Our target is a DUF1902 domain-containing protein from Rhodoferax sp., or possibly one domain of it. Here is its sequence: MYRVGFPGWKIAARAGFPLHLRVAVHHDPEVDVYWATSTDLRGLVVEAKTMDALVNEVQCGIDTLLEDMFPSSAPIQPVTDLRIDRSVCAA

The binder is a nanobody, numbered sequentially along its chain, and it starts out like this: EVQLVESGGGLVQAGGSLRLFCAASGFTDSFLLSAWLRQAPGKRREWVALIIRAGYTEYADSVKDRFTISRDNAKNTVSLQMNSLKPEDTAIYFCARGRHLYDLLWGQGTQVTVSS

The two are predicted to dock like this:
């Protein structure tokens, strides 16, 4: 699969190659919410109260950003790698 | 009820700096993402910078290292420090808040004009 954000990925996307992207998941203990970002897809920033809701927000955010980038194309649905960006147990 | 009011726009010479302010009122905590977008004459509106409550920020490549977004949670304000301004930065700048970048409510905007 071709990584979103790697050089030439937009050409690969238009050609119908399978895509994937990495999404980092974080927890904000002050407000007790989960939030997600992606270095592969700039501008993808979503949040939710639960992990189930977060997965949904990630998919919606990806769809919206890709529709903006590829407005005349068929929907592009990359495989999403959710990664927990925590190295220490949070309280 | 829900209101976003931008201020701080104006005319500045290339290489100069300008700071924009956004005052928000009537929002509940369900809108955690704040952003600045801009629209240049004849162009589509584009996002410029974003910040969330946790302090994470992102910038469009065209303004990276020149613009800084910040948030004052106590005053419920968001600001955009714009340095090393170029004529290409001329646009109407909008403060926005919402769920994510393409699900935003935004204000009326403030004009920034950068002359050479």
């Amino acid at each position: 699969m071709y990584r979103v954000g790697f050089p030439g990925w937009k050409i690969a996307a238009r050609a119908g190659f399978p895509l994937h992207l990495r999404v980092a998941v974080h927890h904000d203990p002050e407000v007790d919410v989960y939030w997600a970002t992606s270095t592969d897809l700039r501008g993808l920033v979503v949040e939710a109260k639960t992990m189930d809701a977060l997965v949904n927000e990630v998919q919606c955010g990806i769809d919206t950003l890709l529709e903006d980038m590829f407005p005349s194309s068929a929907p592009i649905q990359p495989v999403t790698d959710l990664r927990i960006d925590r190295s220490v147990c949070a309280a | 009820e829900v209101q976003l009011v931008e201020s701080g726009g104006g005319l500045v010479q290339a290489g100069g700096s300008l700071r924009l302010f956004c005052a928000a009122s009537g929002f509940t905590d369900s809108f955690l993402l704040s952003a600045w977008l801009r629209q240049a004459p004849g162009k589509r509106r584009e996002w410029v910078a974003l910040i969330i409550r946790a302090g994470y920020t992102e910038y469009a490549d065209s303004v990276k290292d020149r613009f800084t977004i910040s948030r004052d949670n106590a005053k419920n304000t968001v600001s955009l420090q714009m340095n090393s301004l170029k004529p290409e930065d001329t646009a109407i700048y909008f403060c926005a808040r919402g769920r994510h970048l393409y699900d935003l409510l935004w204000g009326q905007g403030t004009q920034v004009t950068v002359s050479s």

The site on the target has two sides. Strands supply W35, T37, V45 and E47, with R42 and G43 in a nearby loop, and the binder's CDR1 and CDR2 lie here. A helical face, running from the target's E57 to D68, meets CDR3. All structures and binding effects here are model predictions, so experiments might tell a different story. We compare each mutant with the working design, the best one so far.

We begin with L32P/R53N, in CDR1 and CDR2, which is predicted to bind more strongly than the starting design. Proline rests against the target's E47, as leucine did. Arginine lay against the target's V31, whereas with asparagine the binder's backbone at 53 and 54 hydrogen bonds to E47. The binder's K64 also stops crowding the like-charged target R42. The loops may simply sit better, though we can't divide the credit. This becomes the working design.

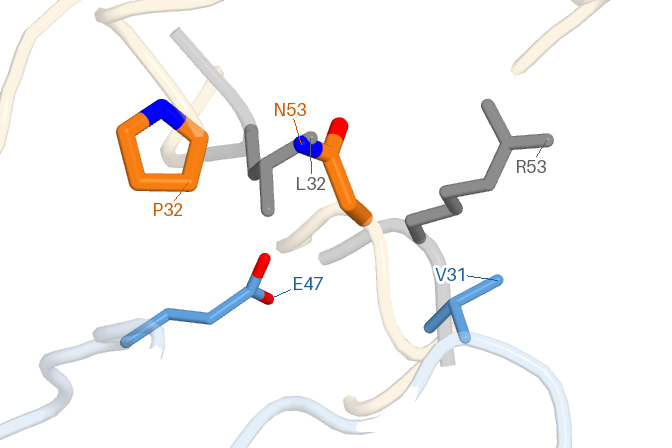
L32P/R53N near the target's V31 and E47, with old side chains in gray, new ones in orange and target residues in blue. Here and below, any dashes link polar atoms that lie close in one sampled model; the discussion ignores those that don't recur across predictions.

Under Y59E/Y102I, the modelled interface becomes neither stronger nor weaker. Binder position 59 bonds to the target's R42 through its backbone, which glutamate can do too. In CDR3, isoleucine still covers the target's T64, L65 and D68, but lacks tyrosine's hydrogen bond to D68. That bond may be dispensable, or its loss offset. The working design stays.

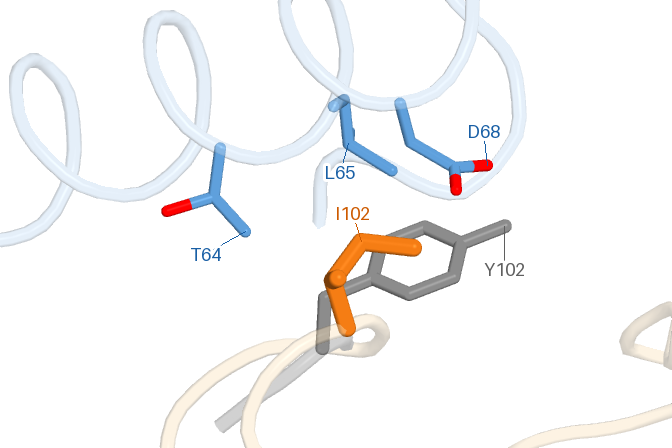
Y102I beside the target's T64, L65 and D68.

Per the model, Y56A/R99F probably lowers affinity sharply, and no reliable binding arrangement emerges. The binder's Y56 lay across the target's W35, T37 and V45, a surface too broad for alanine's methyl group. Phenylalanine, meanwhile, cannot replace R99's salt bridge to the target's E57. Either loss could matter, and we keep neither mutation.

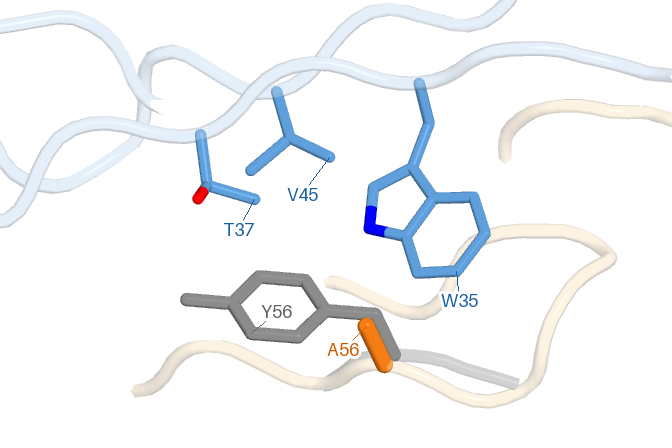
Y56A laid onto the earlier design's pose, with the target's W35, T37 and V45.

Introducing Y59T/H100F is expected to raise binding. Threonine keeps the backbone bond to the target's R42, and phenylalanine occupies histidine's place against the target's V46, C60, G61 and T64. Glycine leaves room on a helix for a flat ring, and a less polar ring plausibly suits this largely nonpolar patch, though threonine may contribute. Both mutations join the working design.

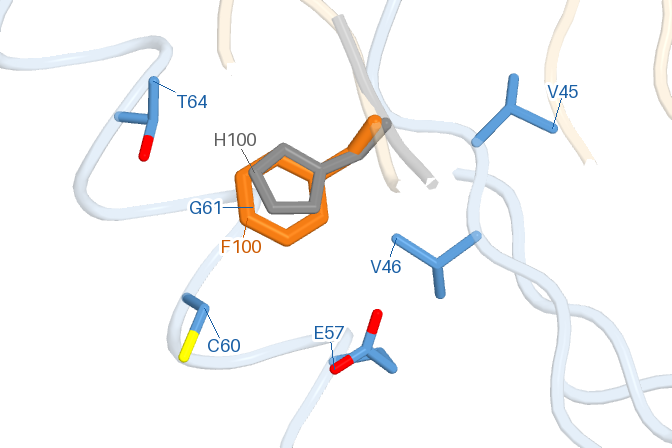
H100F among the target's V46, C60, G61 and T64.

The binder with F100I/Y102Q is a far weaker predicted hit. Isoleucine only grazes the patch that phenylalanine covered. Glutamine touches the target's T64 and L65 but loses D68. The binder's framework also gives up contacts with the target's R42 and D68, despite a new salt bridge from binder E58 to R42. Poorer CDR3 packing may be unsettling the wider interface, and we set this mutant aside.

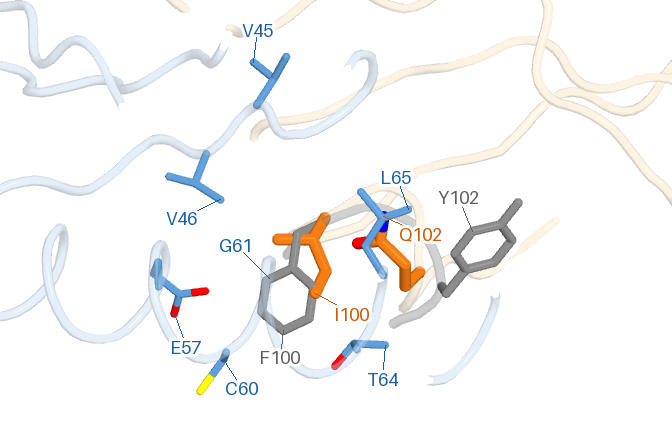
F100I/Y102Q with the target's V46, C60, G61, T64 and L65.

Under Y56L/T59E, the predicted interface becomes much weaker, with no dependable placement of the binder. Glutamate at 59 appeared earlier without evident harm, so suspicion falls on leucine. It is hydrophobic, but probably a poor substitute for a flat ring over the target's W35, T37 and V45. The working design is unchanged.

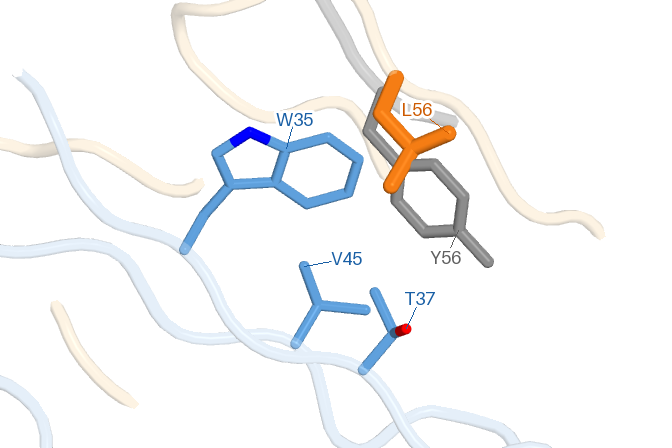
Y56L superimposed on the earlier pose, beside the target's W35, T37 and V45.

Per the model, L101V/D103N, both in CDR3, probably lowers affinity. Leucine spanned the target's G43 and L65, while the shorter valine reaches only L65. Position 103 just brushes the target's T64 either way. Binder D29 also loses a salt bridge to target K49, and binder Y102 its bond to D68. Lost reach is a plausible cause, and we carry neither mutation forward.

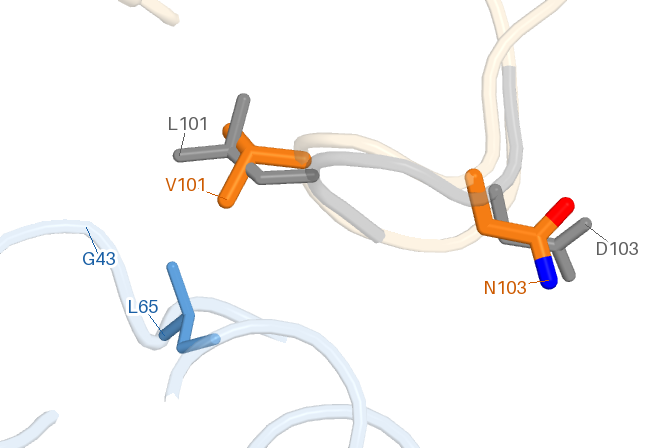
L101V/D103N with the target's G43 and L65.

Introducing I52R/L101F is predicted to cut binding steeply, and the model cannot settle on a complex. The binder's I52 sat on the target's W35 and V45, a greasy spot where a long, charged arginine may be hard to accommodate. Phenylalanine may also be too bulky for leucine's place by the target's G43 and L65. We discard the pair.

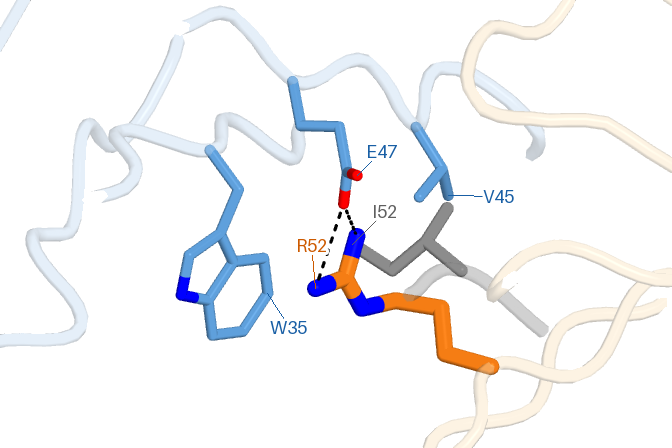
I52R near the target's W35, V45 and E47.

The binder with Y56G/F100H is predicted to be a much weaker hit, with no trustworthy geometry. Histidine on the target's helix is a return to something earlier designs managed with. Glycine is therefore the likelier cause, since it leaves no side chain to cover the target's W35, T37 and V45. We stay with the working design.

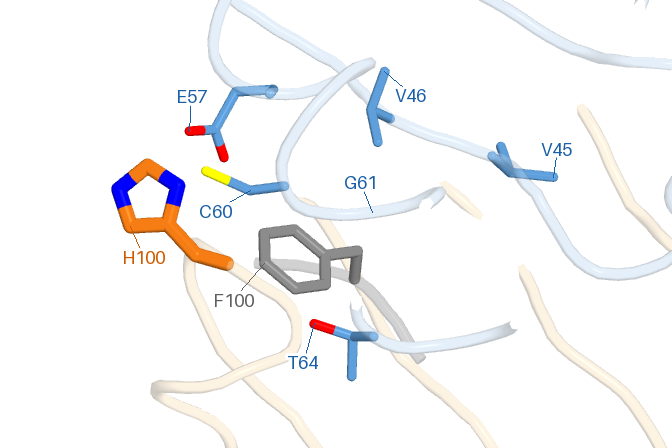
F100H overlaid on the earlier pose, with the target's V46, C60, G61 and T64.

Under L33F/L101N, the computed interface becomes far weaker, and the binder's position is uncertain. In CDR1, L33 rested on the target's V45, where a ring may crowd its neighbors. Asparagine puts a polar amide where leucine met the target's G43 and L65. We can't separate these effects, and both leucines stay.

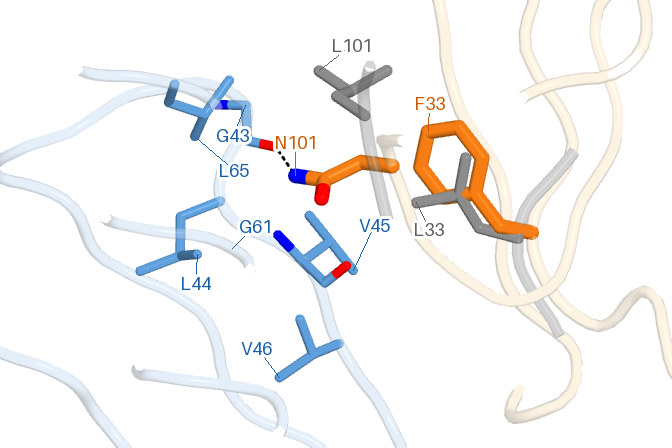
L33F/L101N around the target's G43, V45 and L65.

Per the model, N53R/T57A probably lowers affinity. Arginine keeps the backbone bond to the target's E47 and even adds a salt bridge to it, while binder D29 loses its bridge to target K49. Binder position 57 has no steady contact before or after. An exposed salt bridge competes with water and may bring little, but the contacts don't fully explain this drop. The mutant is not kept.

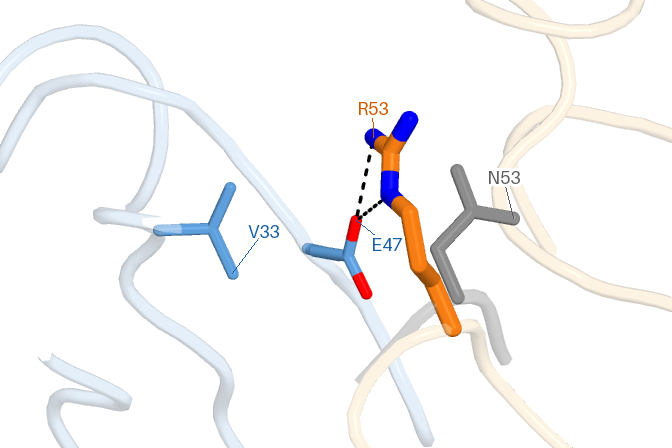
N53R beside the target's V33 and E47.

Introducing F100I/L101Y is expected to lower binding greatly, leaving no credible complex. Isoleucine again removes the ring from the target's V46, C60, G61 and T64, and tyrosine brings a large, polar-tipped ring to the space by G43 and L65. Shape seems to matter at both binder positions, although either mutation could dominate. We keep neither.

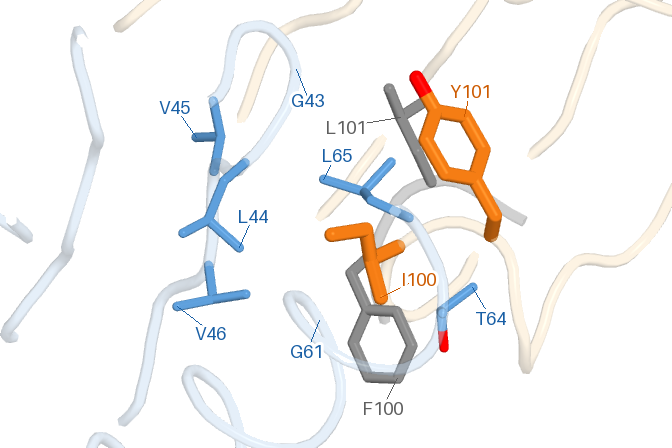
F100I/L101Y with the target's G43, V46, G61, T64 and L65.

The binder with P32R/F100Y is a weaker predicted hit. Arginine lies against the target's E47, as proline did, without forming a salt bridge. Tyrosine covers the same helical patch and adds a hydrogen bond to the target's E57. Other contacts appear, including a backbone bond from binder L101 to target T64, while the bridge from binder D29 to target K49 goes. These gains leave the decline unexplained, and the working design stands.

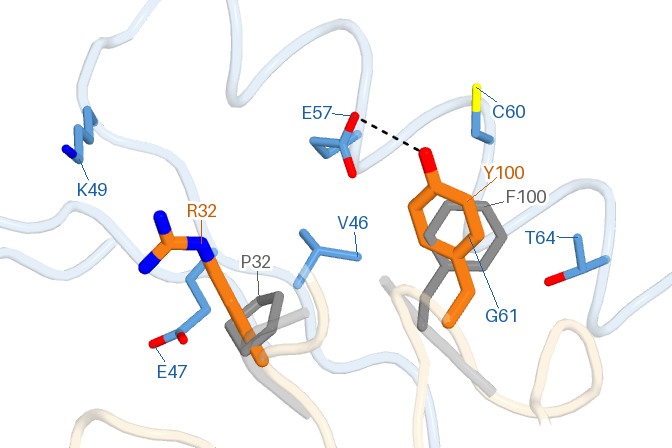
P32R/F100Y near the target's V46, E47, E57, G61 and T64.

Under A54V/T57A, both in CDR2, the modelled interface becomes stronger. Valine keeps alanine's backbone bond to the target's E47 and offers more nonpolar surface to W35. In CDR3, F100 now reaches the target's E57, and Y102 its T64. Since binder position 57 still has no steady contact, valine is the likelier contributor, though an indirect effect is possible. We take both into the working design.

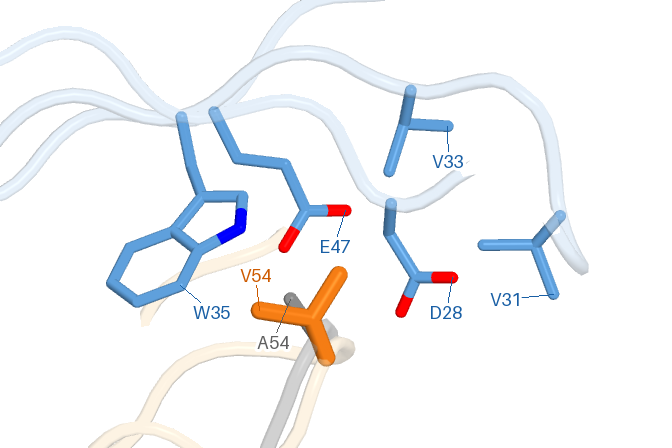
A54V with the target's V31, V33, W35 and E47.

Per the model, N53R/T59Y probably lowers affinity. Both positions keep their backbone bonds, to the target's E47 and R42 respectively. But binder V54 loses its bond to E47, and binder W47 and F100 slip off the target's R42 and E57. Arginine at 53 has again accompanied a decline, perhaps by disturbing the loop, though tyrosine may share the blame. We adopt neither.

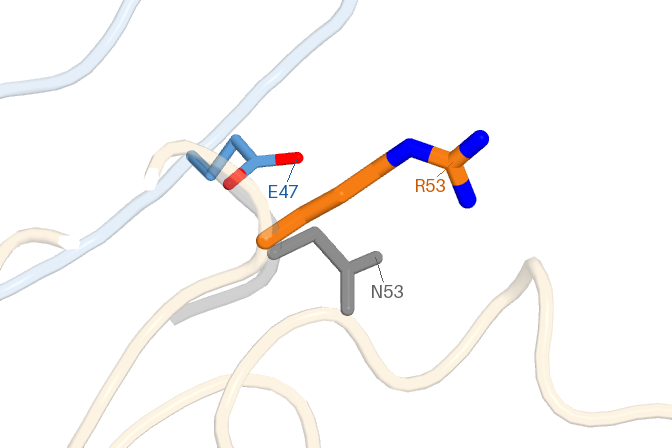
N53R next to the target's E47.

Introducing I52R/T59I is predicted to reduce binding drastically, with no convincing docked arrangement. Position 59 has kept its backbone bond to the target's R42 with several different side chains. Arginine at 52, however, has now failed with different partners, suggesting that the target's W35 and V45 need a compact nonpolar neighbor. The working design stays.

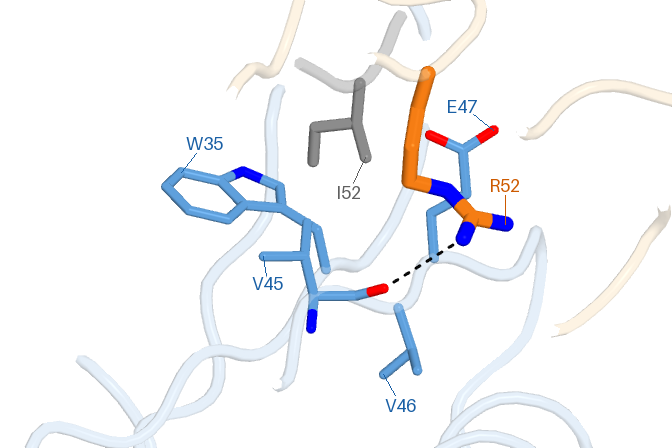
I52R among the target's W35, V45, V46 and E47.

The binder with P32H/L50Y is a far weaker predicted hit. Histidine still touches the target's E47. In CDR2, leucine contacted the target's G43 and V45, but tyrosine keeps only V45. Binder Y56 and E58 both come off V45, and E58 loses its bond to the G43 backbone. The larger ring may be wedging CDR2 away, and we drop this mutant.

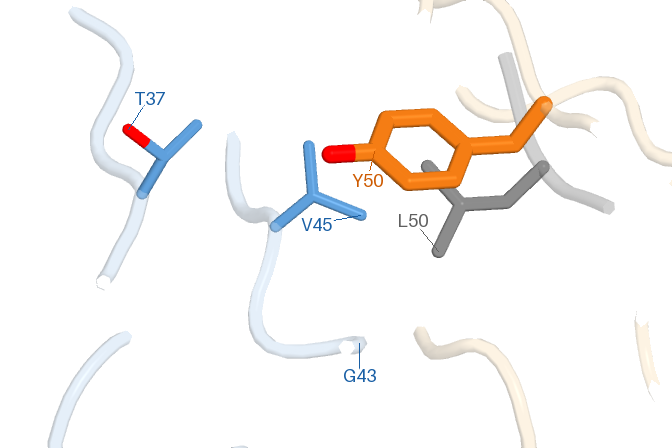
L50Y with the target's T37, G43 and V45.

Under Y56F/F100Y, the predicted interface becomes weaker. One ring loses a hydroxyl and the other gains one, yet both keep their target neighbors. Binder V54 loses its bond to the target's E47, and binder E58 shifts from target V45 toward R42. The contacts don't tell us which mutation is responsible, and we keep neither.

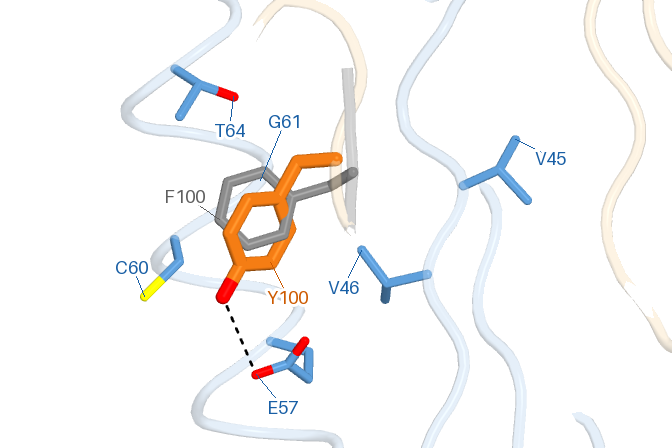
F100Y beside the target's V46, E57, C60, G61 and T64.

The best design overall therefore carries L32P/R53N/A54V/T57A/Y59T/H100F. It is predicted to bind far better than the start, with moderate confidence in its modelled interface. Here is its sequence: EVQLVESGGGLVQAGGSLRLFCAASGFTDSFPLSAWLRQAPGKRREWVALIINVGYAETADSVKDRFTISRDNAKNTVSLQMNSLKPEDTAIYFCARGRFLYDLLWGQGTQVTVSS

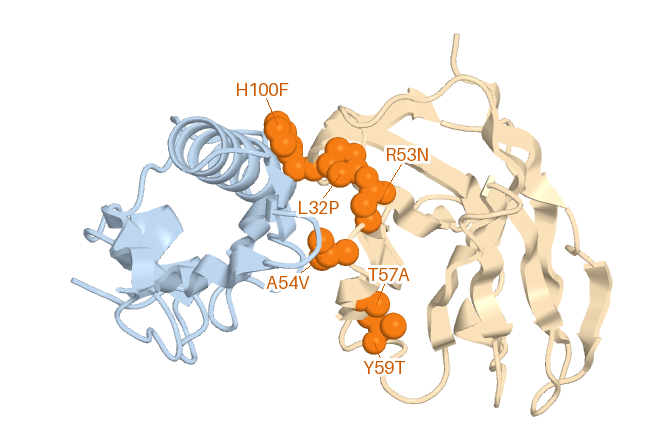
The whole final complex, with the target pale blue, the binder pale orange and side chains that differ from the start as orange spheres.

So what does this target want from a binder? Our mutations came in pairs, so single preferences are inferences. On the strands, the predictions favor covering the target's W35 and V45 with an aromatic ring at binder 56, preferably tyrosine, and aliphatic side chains at L33, L50, I52 and V54. They favor backbone hydrogen bonds from binder 53 and 54 to the target's E47, with asparagine at 53 and proline nearby at 32. Binder 59 also bonds through its backbone, so its side chain seems less constrained.

On the helix, they favor phenylalanine at binder 100 over the target's C60 and G61, leucine at 101 between G43 and L65, and a sizable hydrophobic residue at 102. Around this core, the binder's R44, D61 and R99 pair with the target's D68, R42 and E57. The predictions argue against losing the ring at binder 56 or 100, forcing rings into 33, 50 or 101, shortening 101 or making it polar, and placing arginine at 52 or 53. Above all, they favor close-fitting nonpolar contact over extra charges and side-chain hydrogen bonds.